Interviewer: The target is an addiction module toxin of the HicA family.

Its sequence is: MRSREVIQLIEADGWYEVEVKGSHHQFRHPTKKGRVTVPHPKTELPKGTVRSILKQAGLIQTGSVASTSVNGGNQ

The starting antibody Fv, numbered sequentially along each chain, is: VH: QVQLQQPGAELVKPGASVKLSCKASGYTFLVGSMNWVKQRPGQGLEWIGNILPFVRKANYNEKFKRKATLTVDTSSSTAYMQLSSLTSDDSAVYYCVRMRYSESHSNYWGQGTLVTVSA VL: DIVMTQAAPSVSVTPGESVSISCRSSKSLVGGDGIIFLYWFLQRPGQSPQLLIYRGTNRKSGVPDRFSGSGSGTAFTLRISRVEAEDVGVYYCLQRLASELTFGAGTKLELK

Computed backbone of the complex, before any changes:
Amino acid sequence: MRSREVIQLIEADGWYEVEVKGSHHQFRHPTKKGRVTVPHPKTELPKGTVRSILKQAGLIQTGSVASTSVNGGNQ
Amino acid sequence: QVQLQQPGAELVKPGASVKLSCKASGYTFLVGSMNWVKQRPGQGLEWIGNILPFVRKANYNEKFKRKATLTVDTSSSTAYMQLSSLTSDDSAVYYCVRMRYSESHSNYWGQGTLVTVSA
Amino acid sequence: DIVMTQAAPSVSVTPGESVSISCRSSKSLVGGDGIIFLYWFLQRPGQSPQLLIYRGTNRKSGVPDRFSGSGSGTAFTLRISRVEAEDVGVYYCLQRLASELTFGAGTKLELK
């Protein structure tokens, strides 16, 4: 995935950018704790990096990506 | 150019269900949320809910939680809203809306589907 | 959930004059970083709503500078100067702080 697509995905969940440090864009959420960091711009992010970003955003389960379900209802 | 295509009208009977479609083009469907908004004639806007296609996560306004079901077909870039147990209070225009709230702050509205519930 | 209140259901204005539309929220829409999660929309007769103001004060590209948003906390104002016929319609505020989005009931702008 392109880095801008990963950013659009977390923005669709309500994450918004609060800081840029070098190529690292940092995001907060109005009701979720912590920050999400996205390397940007990148024409393609490694699959492991995309999975890590989605875990930070709470969009996929920690340790559950080993082919178990990715359900939007399970935060 | 983002486009959201909705059928113009649906005529349905009380107690039935209807499944409204919203076909999206001009952006990467998987990474955009799809929102649904109700507007009764001469009345204001009500947010029904949204769906994130990538993870198939839906969020609902509590008022609509037992009325509406949001789904997607990612192969056709189409979002759906099913409305169940229709009554006259469900007669309204229903919009699908692509909302972005960061870099571009773009909001793209479908033309709406007029649902008429009539015996 | 966050209740959004637009106390005036309508306002009347003479063309060329200014008008203000108010919106209040049941809790603060300002995040810890100062971002305001308040948006203004216009729905012209027979049209879908369009975004005018994002994050409380920022005009969307292409929106005339006679539209301005102000306010913070729980009280917000949309000001329209030099009102024109094309400004007729219903103005809605929207909050996006909570995951459950809520609109105000709308304020209809009419010309005298």

Designer: All structures and effects here come from computer predictions of the interface, and none is confirmed by experiment.

Interviewer: The first step is heavy S33A, in CDR-H1. What happens?

Designer: It ranks level with the start, which remains the working design. Serine and alanine both just graze the target's Ala12, so the hydroxyl seems to add little.

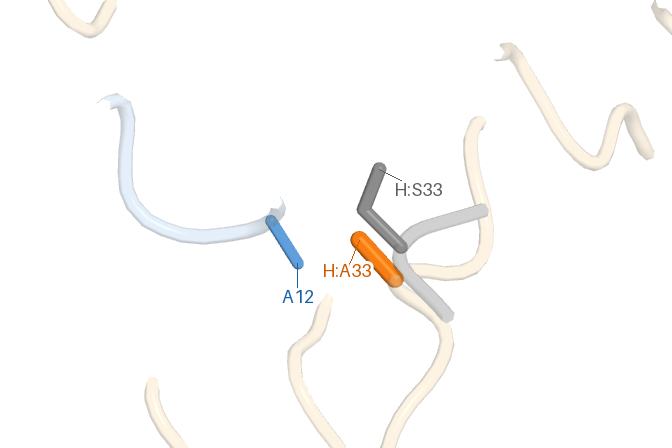
Heavy S33A beside the target's Ala12, with the old side chain gray, the new one orange and target residues blue. Throughout, dashed lines are the polar contacts of just the one model drawn; the text counts only contacts that most of the models share.

Interviewer: What about light D33E, in CDR-L1?

Designer: Binding is predicted to be about the same, so aspartate stays. It hydrogen-bonds to and rests against the target's Tyr16. In a shifted pose, the longer glutamate instead meets the target's Val18 and forms a salt bridge with its Arg28, apparently an even trade.

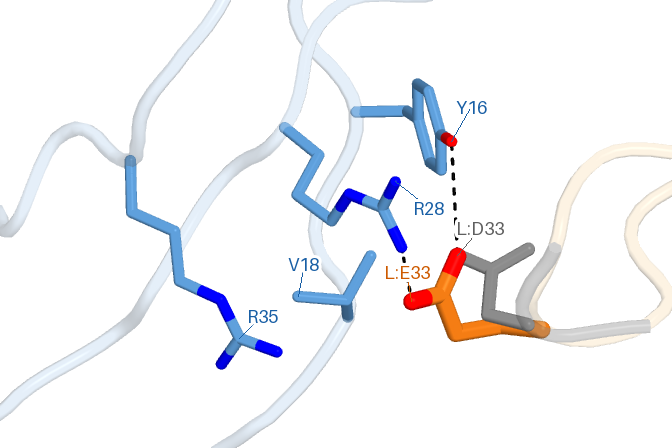
Light D33E with the target's Tyr16, Val18 and Arg28.

Interviewer: And heavy R100K together with light I35V?

Designer: The pair is equivalent by the score and is not kept. In CDR-H3, arginine lies against the target's Gln8, which lysine hardly reaches, and heavy Val31 loses that contact too. In CDR-L1, valine preserves isoleucine's packing on the target's Tyr16.

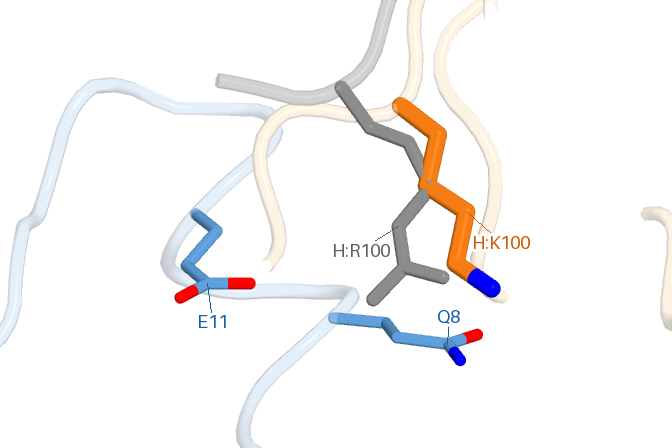
Heavy R100K with the target's Gln8 and Glu11.

Interviewer: How does heavy R56L fare, in CDR-H2?

Designer: It is about as likely to bind, by the model, and arginine stays. The pose moves, but arginine only brushes the target's Gly72 and leucine finds no lasting partner, so there is probably little to lose.

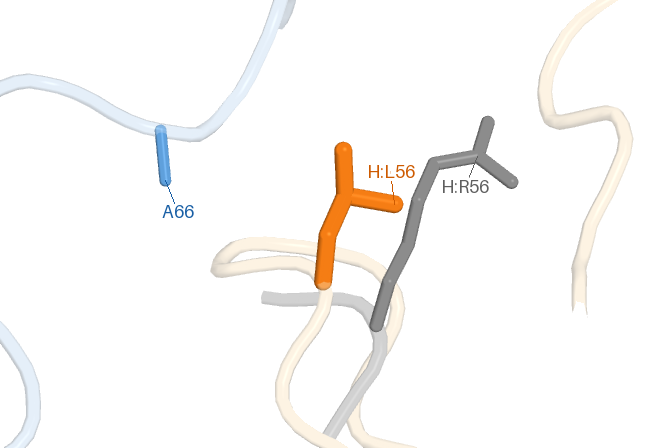
Heavy R56L with the target's Ala66.

Interviewer: Next come light G32R and L97Y.

Designer: Together they are predicted to boost binding, and both enter the working design. In CDR-L3, leucine skims the target's loop at Pro30 and Thr31, whereas tyrosine's broad ring settles against both. In CDR-L1, glycine has no stable contact, while arginine hydrogen-bonds to the backbone of the target's His29, though it sits near the like charge of the target's Arg28. The pose shifts, and light Asp33 gains a salt bridge to that Arg28. Neither mutation can claim the gain alone.

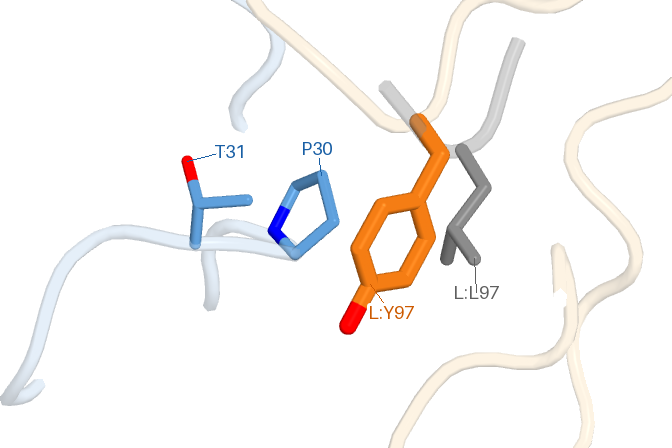
Light L97Y with the target's Pro30 and Thr31.

Interviewer: What of heavy L52Q with light D33T?

Designer: That is expected to be a weaker binder, so both are dropped. Heavy Leu52, in CDR-H2, sits against Ala12 and Asp13 on the target's helix, and glutamine moves over to the target's Leu9. Threonine touches the target's Tyr16 and Val18 but lacks aspartate's hydrogen bond and salt bridge. Either change could be responsible.

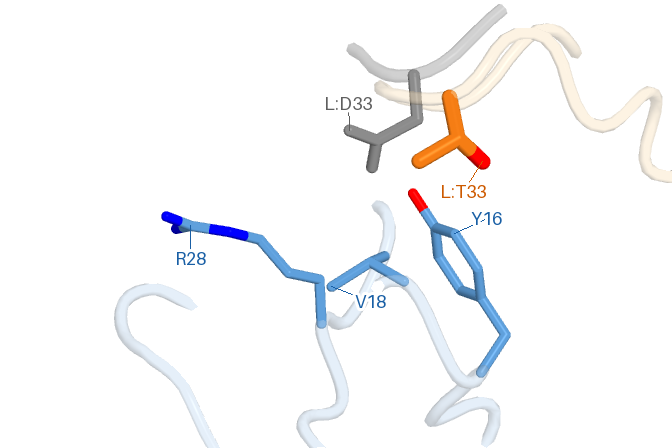
Light D33T with the target's Tyr16, Val18 and Arg28.

Interviewer: And light F37V, in CDR-L1?

Designer: It ranks lower, and phenylalanine stays. The aromatic ring spans the target's Tyr16 and Pro30, while valine reaches only the proline. Light Arg32 picks up a contact with that proline, but it apparently cannot make up for the lost packing on the tyrosine.

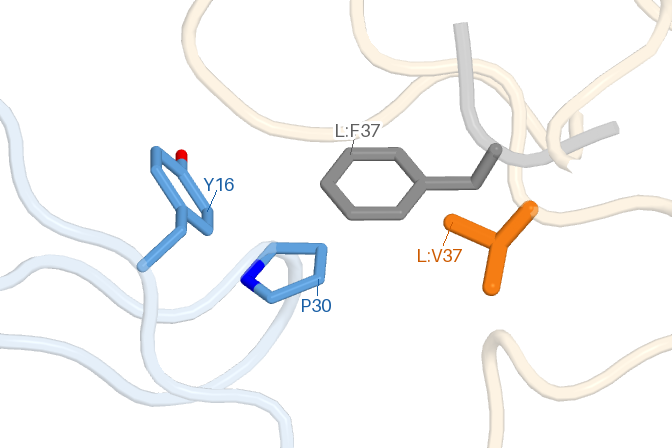
Light F37V with the target's Tyr16 and Pro30.

Interviewer: What does light R96K do, in CDR-L3?

Designer: Predicted binding holds steady, and the working design is unchanged. Arginine hydrogen-bonds to the backbone of the target's Ala12, whereas lysine merely grazes the target's Pro30. Other contacts may compensate: heavy Lys57 forms a salt bridge with the target's Asp13, and heavy Tyr101 meets its Gly14 and Tyr16.

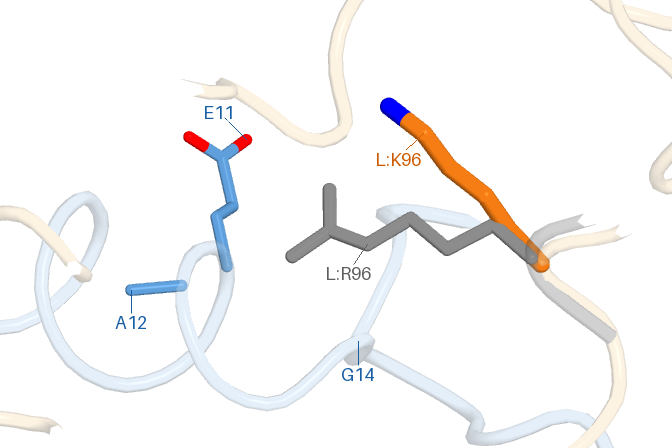
Light R96K with the target's Glu11, Ala12 and Gly14.

Interviewer: Now take heavy L30V with light D33P.

Designer: The variant ranks alongside the working design and is set aside. In CDR-H1, leucine makes no stable contact and valine only skims the target's Leu9, which heavy Val31 leaves. Proline touches the target's Val18 but gives up aspartate's bonds to the target's Tyr16 and Arg28. Light Arg32 now engages both, the tyrosine through a backbone hydrogen bond, which may fill the gap.

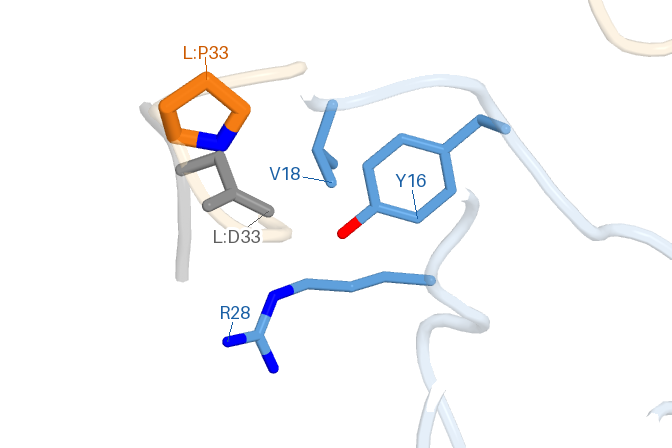
Light D33P with the target's Tyr16, Val18 and Arg28.

Interviewer: How about heavy L52W with light D33S?

Designer: It is far less likely to bind, by the model, and is discarded. No reliable pose emerges, so there are no new contacts to read. Tryptophan may be too bulky for leucine's place against the target's Ala12 and Asp13. Since light position 33 has accepted other side chains, I suspect the heavy mutation, but this pair cannot prove it.

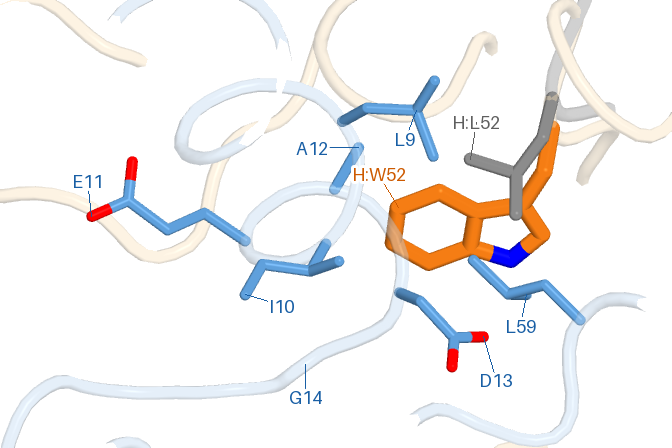
Heavy L52W laid onto the earlier design's pose, with the target's Leu9, Ala12, Asp13 and Leu59.

Interviewer: What happens when heavy S33A is paired with heavy S102D?

Designer: The score shows no real difference, so neither is kept. Alanine again grazes the target's Ala12. In CDR-H3, serine hydrogen-bonds to the target's Glu11, and aspartate replaces that bond with a nearby like charge. The expected cost may be offset by heavy Thr28 hydrogen-bonding to the target's Glu5 and heavy Lys57 pairing with its Asp13.

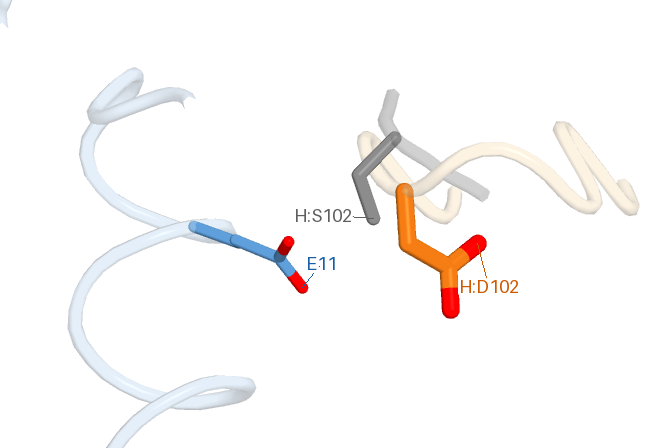
Heavy S102D with the target's Glu11.

Interviewer: And light R32K with light Y97K?

Designer: It is expected to be a comparable binder, so arginine and tyrosine stay. Light Lys32 loses the bond to the target's His29 backbone and hardly meets its Arg28. Light Lys97 still lies against the target's Pro30, though not its Thr31. The earlier gain therefore seems not to require arginine or an aromatic ring specifically.

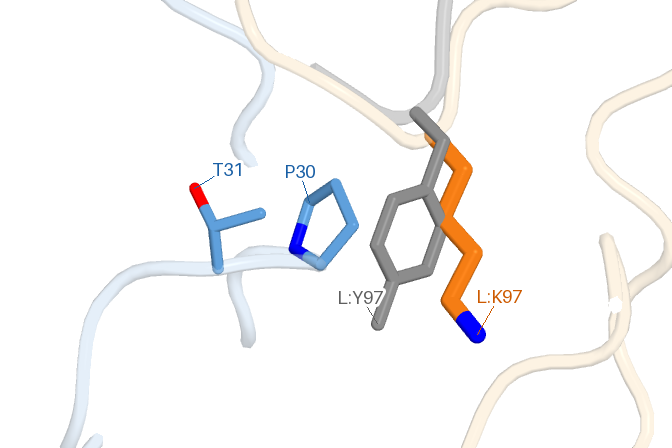
Light Y97K with the target's Pro30 and Thr31.

Interviewer: What about heavy S102N with light D33G?

Designer: The ranking barely moves, and neither is carried forward. Asparagine loses serine's hydrogen bond and only brushes the target's Glu11. Glycine gives up aspartate's contacts, but light Arg32 again takes up the target's Tyr16 and Arg28, and heavy Val55 meets its Leu59. Both polar side chains look replaceable.

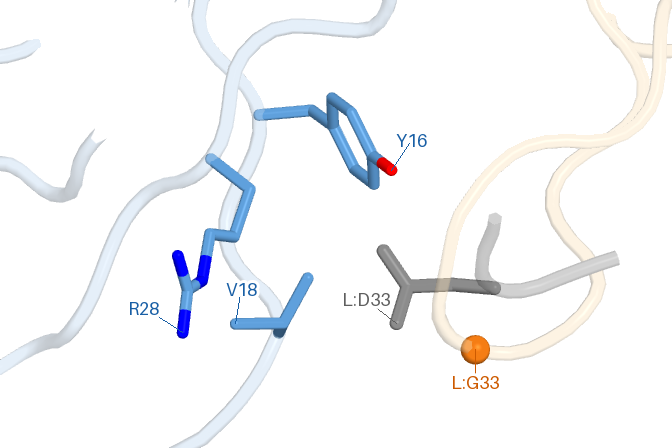
Light D33G with the target's Tyr16, Val18 and Arg28.

Interviewer: How does light R96Q compare?

Designer: It is about equally likely to bind, by the model, so arginine remains. Glutamine loses the bond to the target's Ala12 backbone and finds no partner, while heavy Tyr101 gains the target's Gly14 and light Asp33 its Val18. As with lysine, that bond appears dispensable.

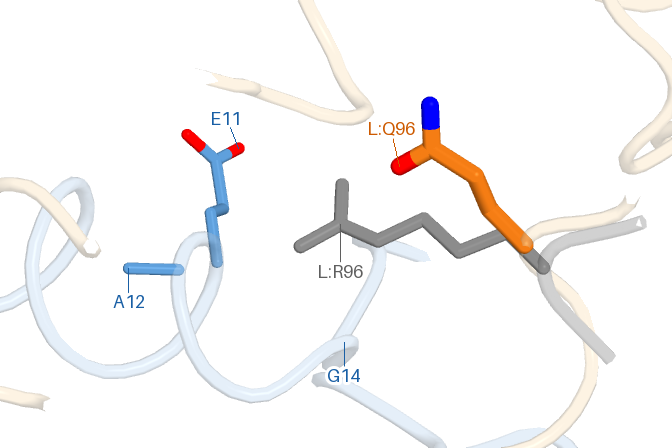
Light R96Q with the target's Glu11, Ala12 and Gly14.

Interviewer: And heavy V31R, in CDR-H1?

Designer: It is predicted to diminish binding sharply, and valine stays. Valine nestles against Glu5, Gln8 and Leu9 on the target's helix. Arginine adds a salt bridge to that Glu5 but loses the Gln8 contact, and light Asp33 loses its hydrogen bond to the target's Tyr16. The long side chain may disturb how the whole antibody sits, outweighing the charge pairing.

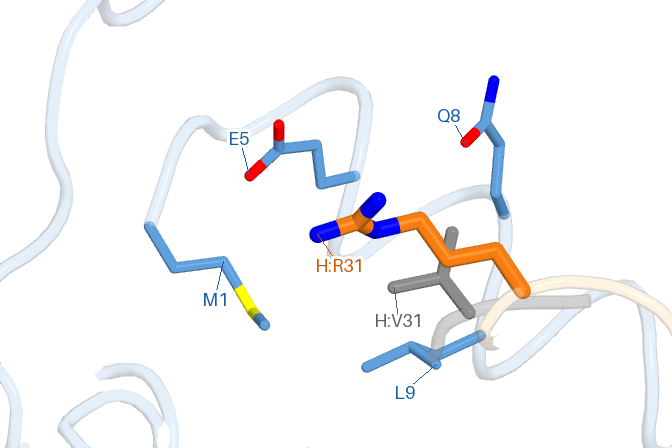
Heavy V31R with the target's Glu5, Gln8 and Leu9.

Interviewer: What does heavy R100W bring?

Designer: It is on a par by the score and is not adopted. Arginine by now only skims the target's Gln8, and tryptophan makes no lasting contact. Extra bulk seems to earn nothing here.

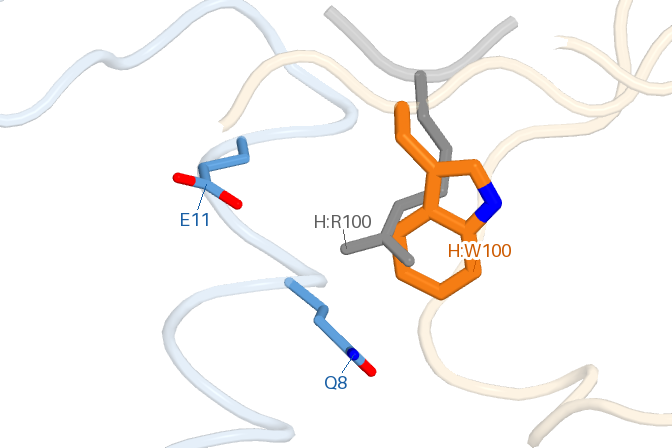
Heavy R100W with the target's Gln8 and Glu11.

Interviewer: And light G31T, in CDR-L1?

Designer: It is expected to be a stronger binder and joins the working design. Glycine has no stable contact, whereas threonine hydrogen-bonds to the target's Tyr16 and fits against both that ring and the target's Pro30. A hydroxyl paired with a methyl group plausibly suits this partly polar, partly hydrophobic patch. Light Arg32 gains packing on the target's Arg28 and light Asp33 on its Val18, although heavy Val31 loses the target's Leu9.

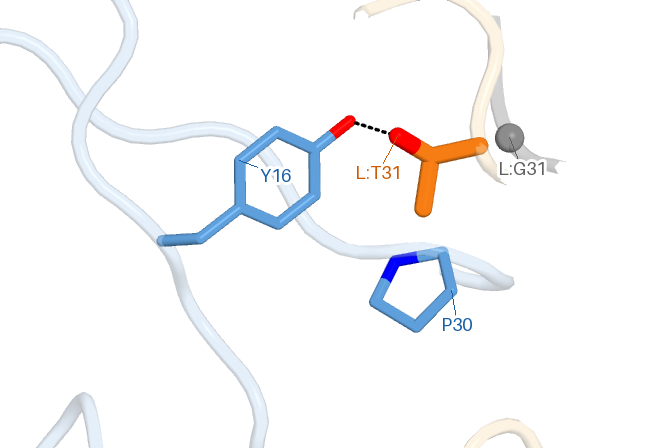
Light G31T with the target's Tyr16 and Pro30.

Interviewer: Which design comes out best overall?

Designer: The one carrying light G31T, G32R and L97Y, with the heavy chain unchanged. It ranks higher than the start and has a confidently predicted interface.

Its sequence is: VH: QVQLQQPGAELVKPGASVKLSCKASGYTFLVGSMNWVKQRPGQGLEWIGNILPFVRKANYNEKFKRKATLTVDTSSSTAYMQLSSLTSDDSAVYYCVRMRYSESHSNYWGQGTLVTVSA VL: DIVMTQAAPSVSVTPGESVSISCRSSKSLVTRDGIIFLYWFLQRPGQSPQLLIYRGTNRKSGVPDRFSGSGSGTAFTLRISRVEAEDVGVYYCLQRYASELTFGAGTKLELK

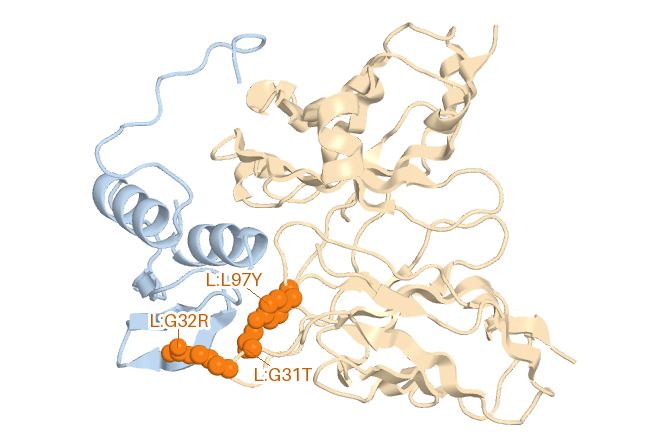
The final complex, with the target pale blue, the binder pale orange and the side chains that differ from the start as orange spheres.

Interviewer: So what does this target want from a binder?

Designer: The predictions favor close packing on two patches. Around the target's Tyr16 and Pro30, they favor a small hydrogen-bonding threonine at light 31 and an aromatic ring at light 37. Light Arg32 and Tyr97 help as a pair, although lysines do about as well.

Along the target's helix, they favor compact, hydrophobic heavy Val31 and probably heavy Leu52, though the latter is only ever changed alongside light Asp33. Heavy Phe54 covers the target's Met1, Leu9 and Leu54, but no step tests it. The polar contacts of light Asp33, light Arg96 and heavy Ser102 appear exchangeable.

The predictions argue against shrinking light Phe37, against putting arginine at heavy 31 despite its salt bridge and, less certainly, against a polar or very bulky side chain at heavy 52.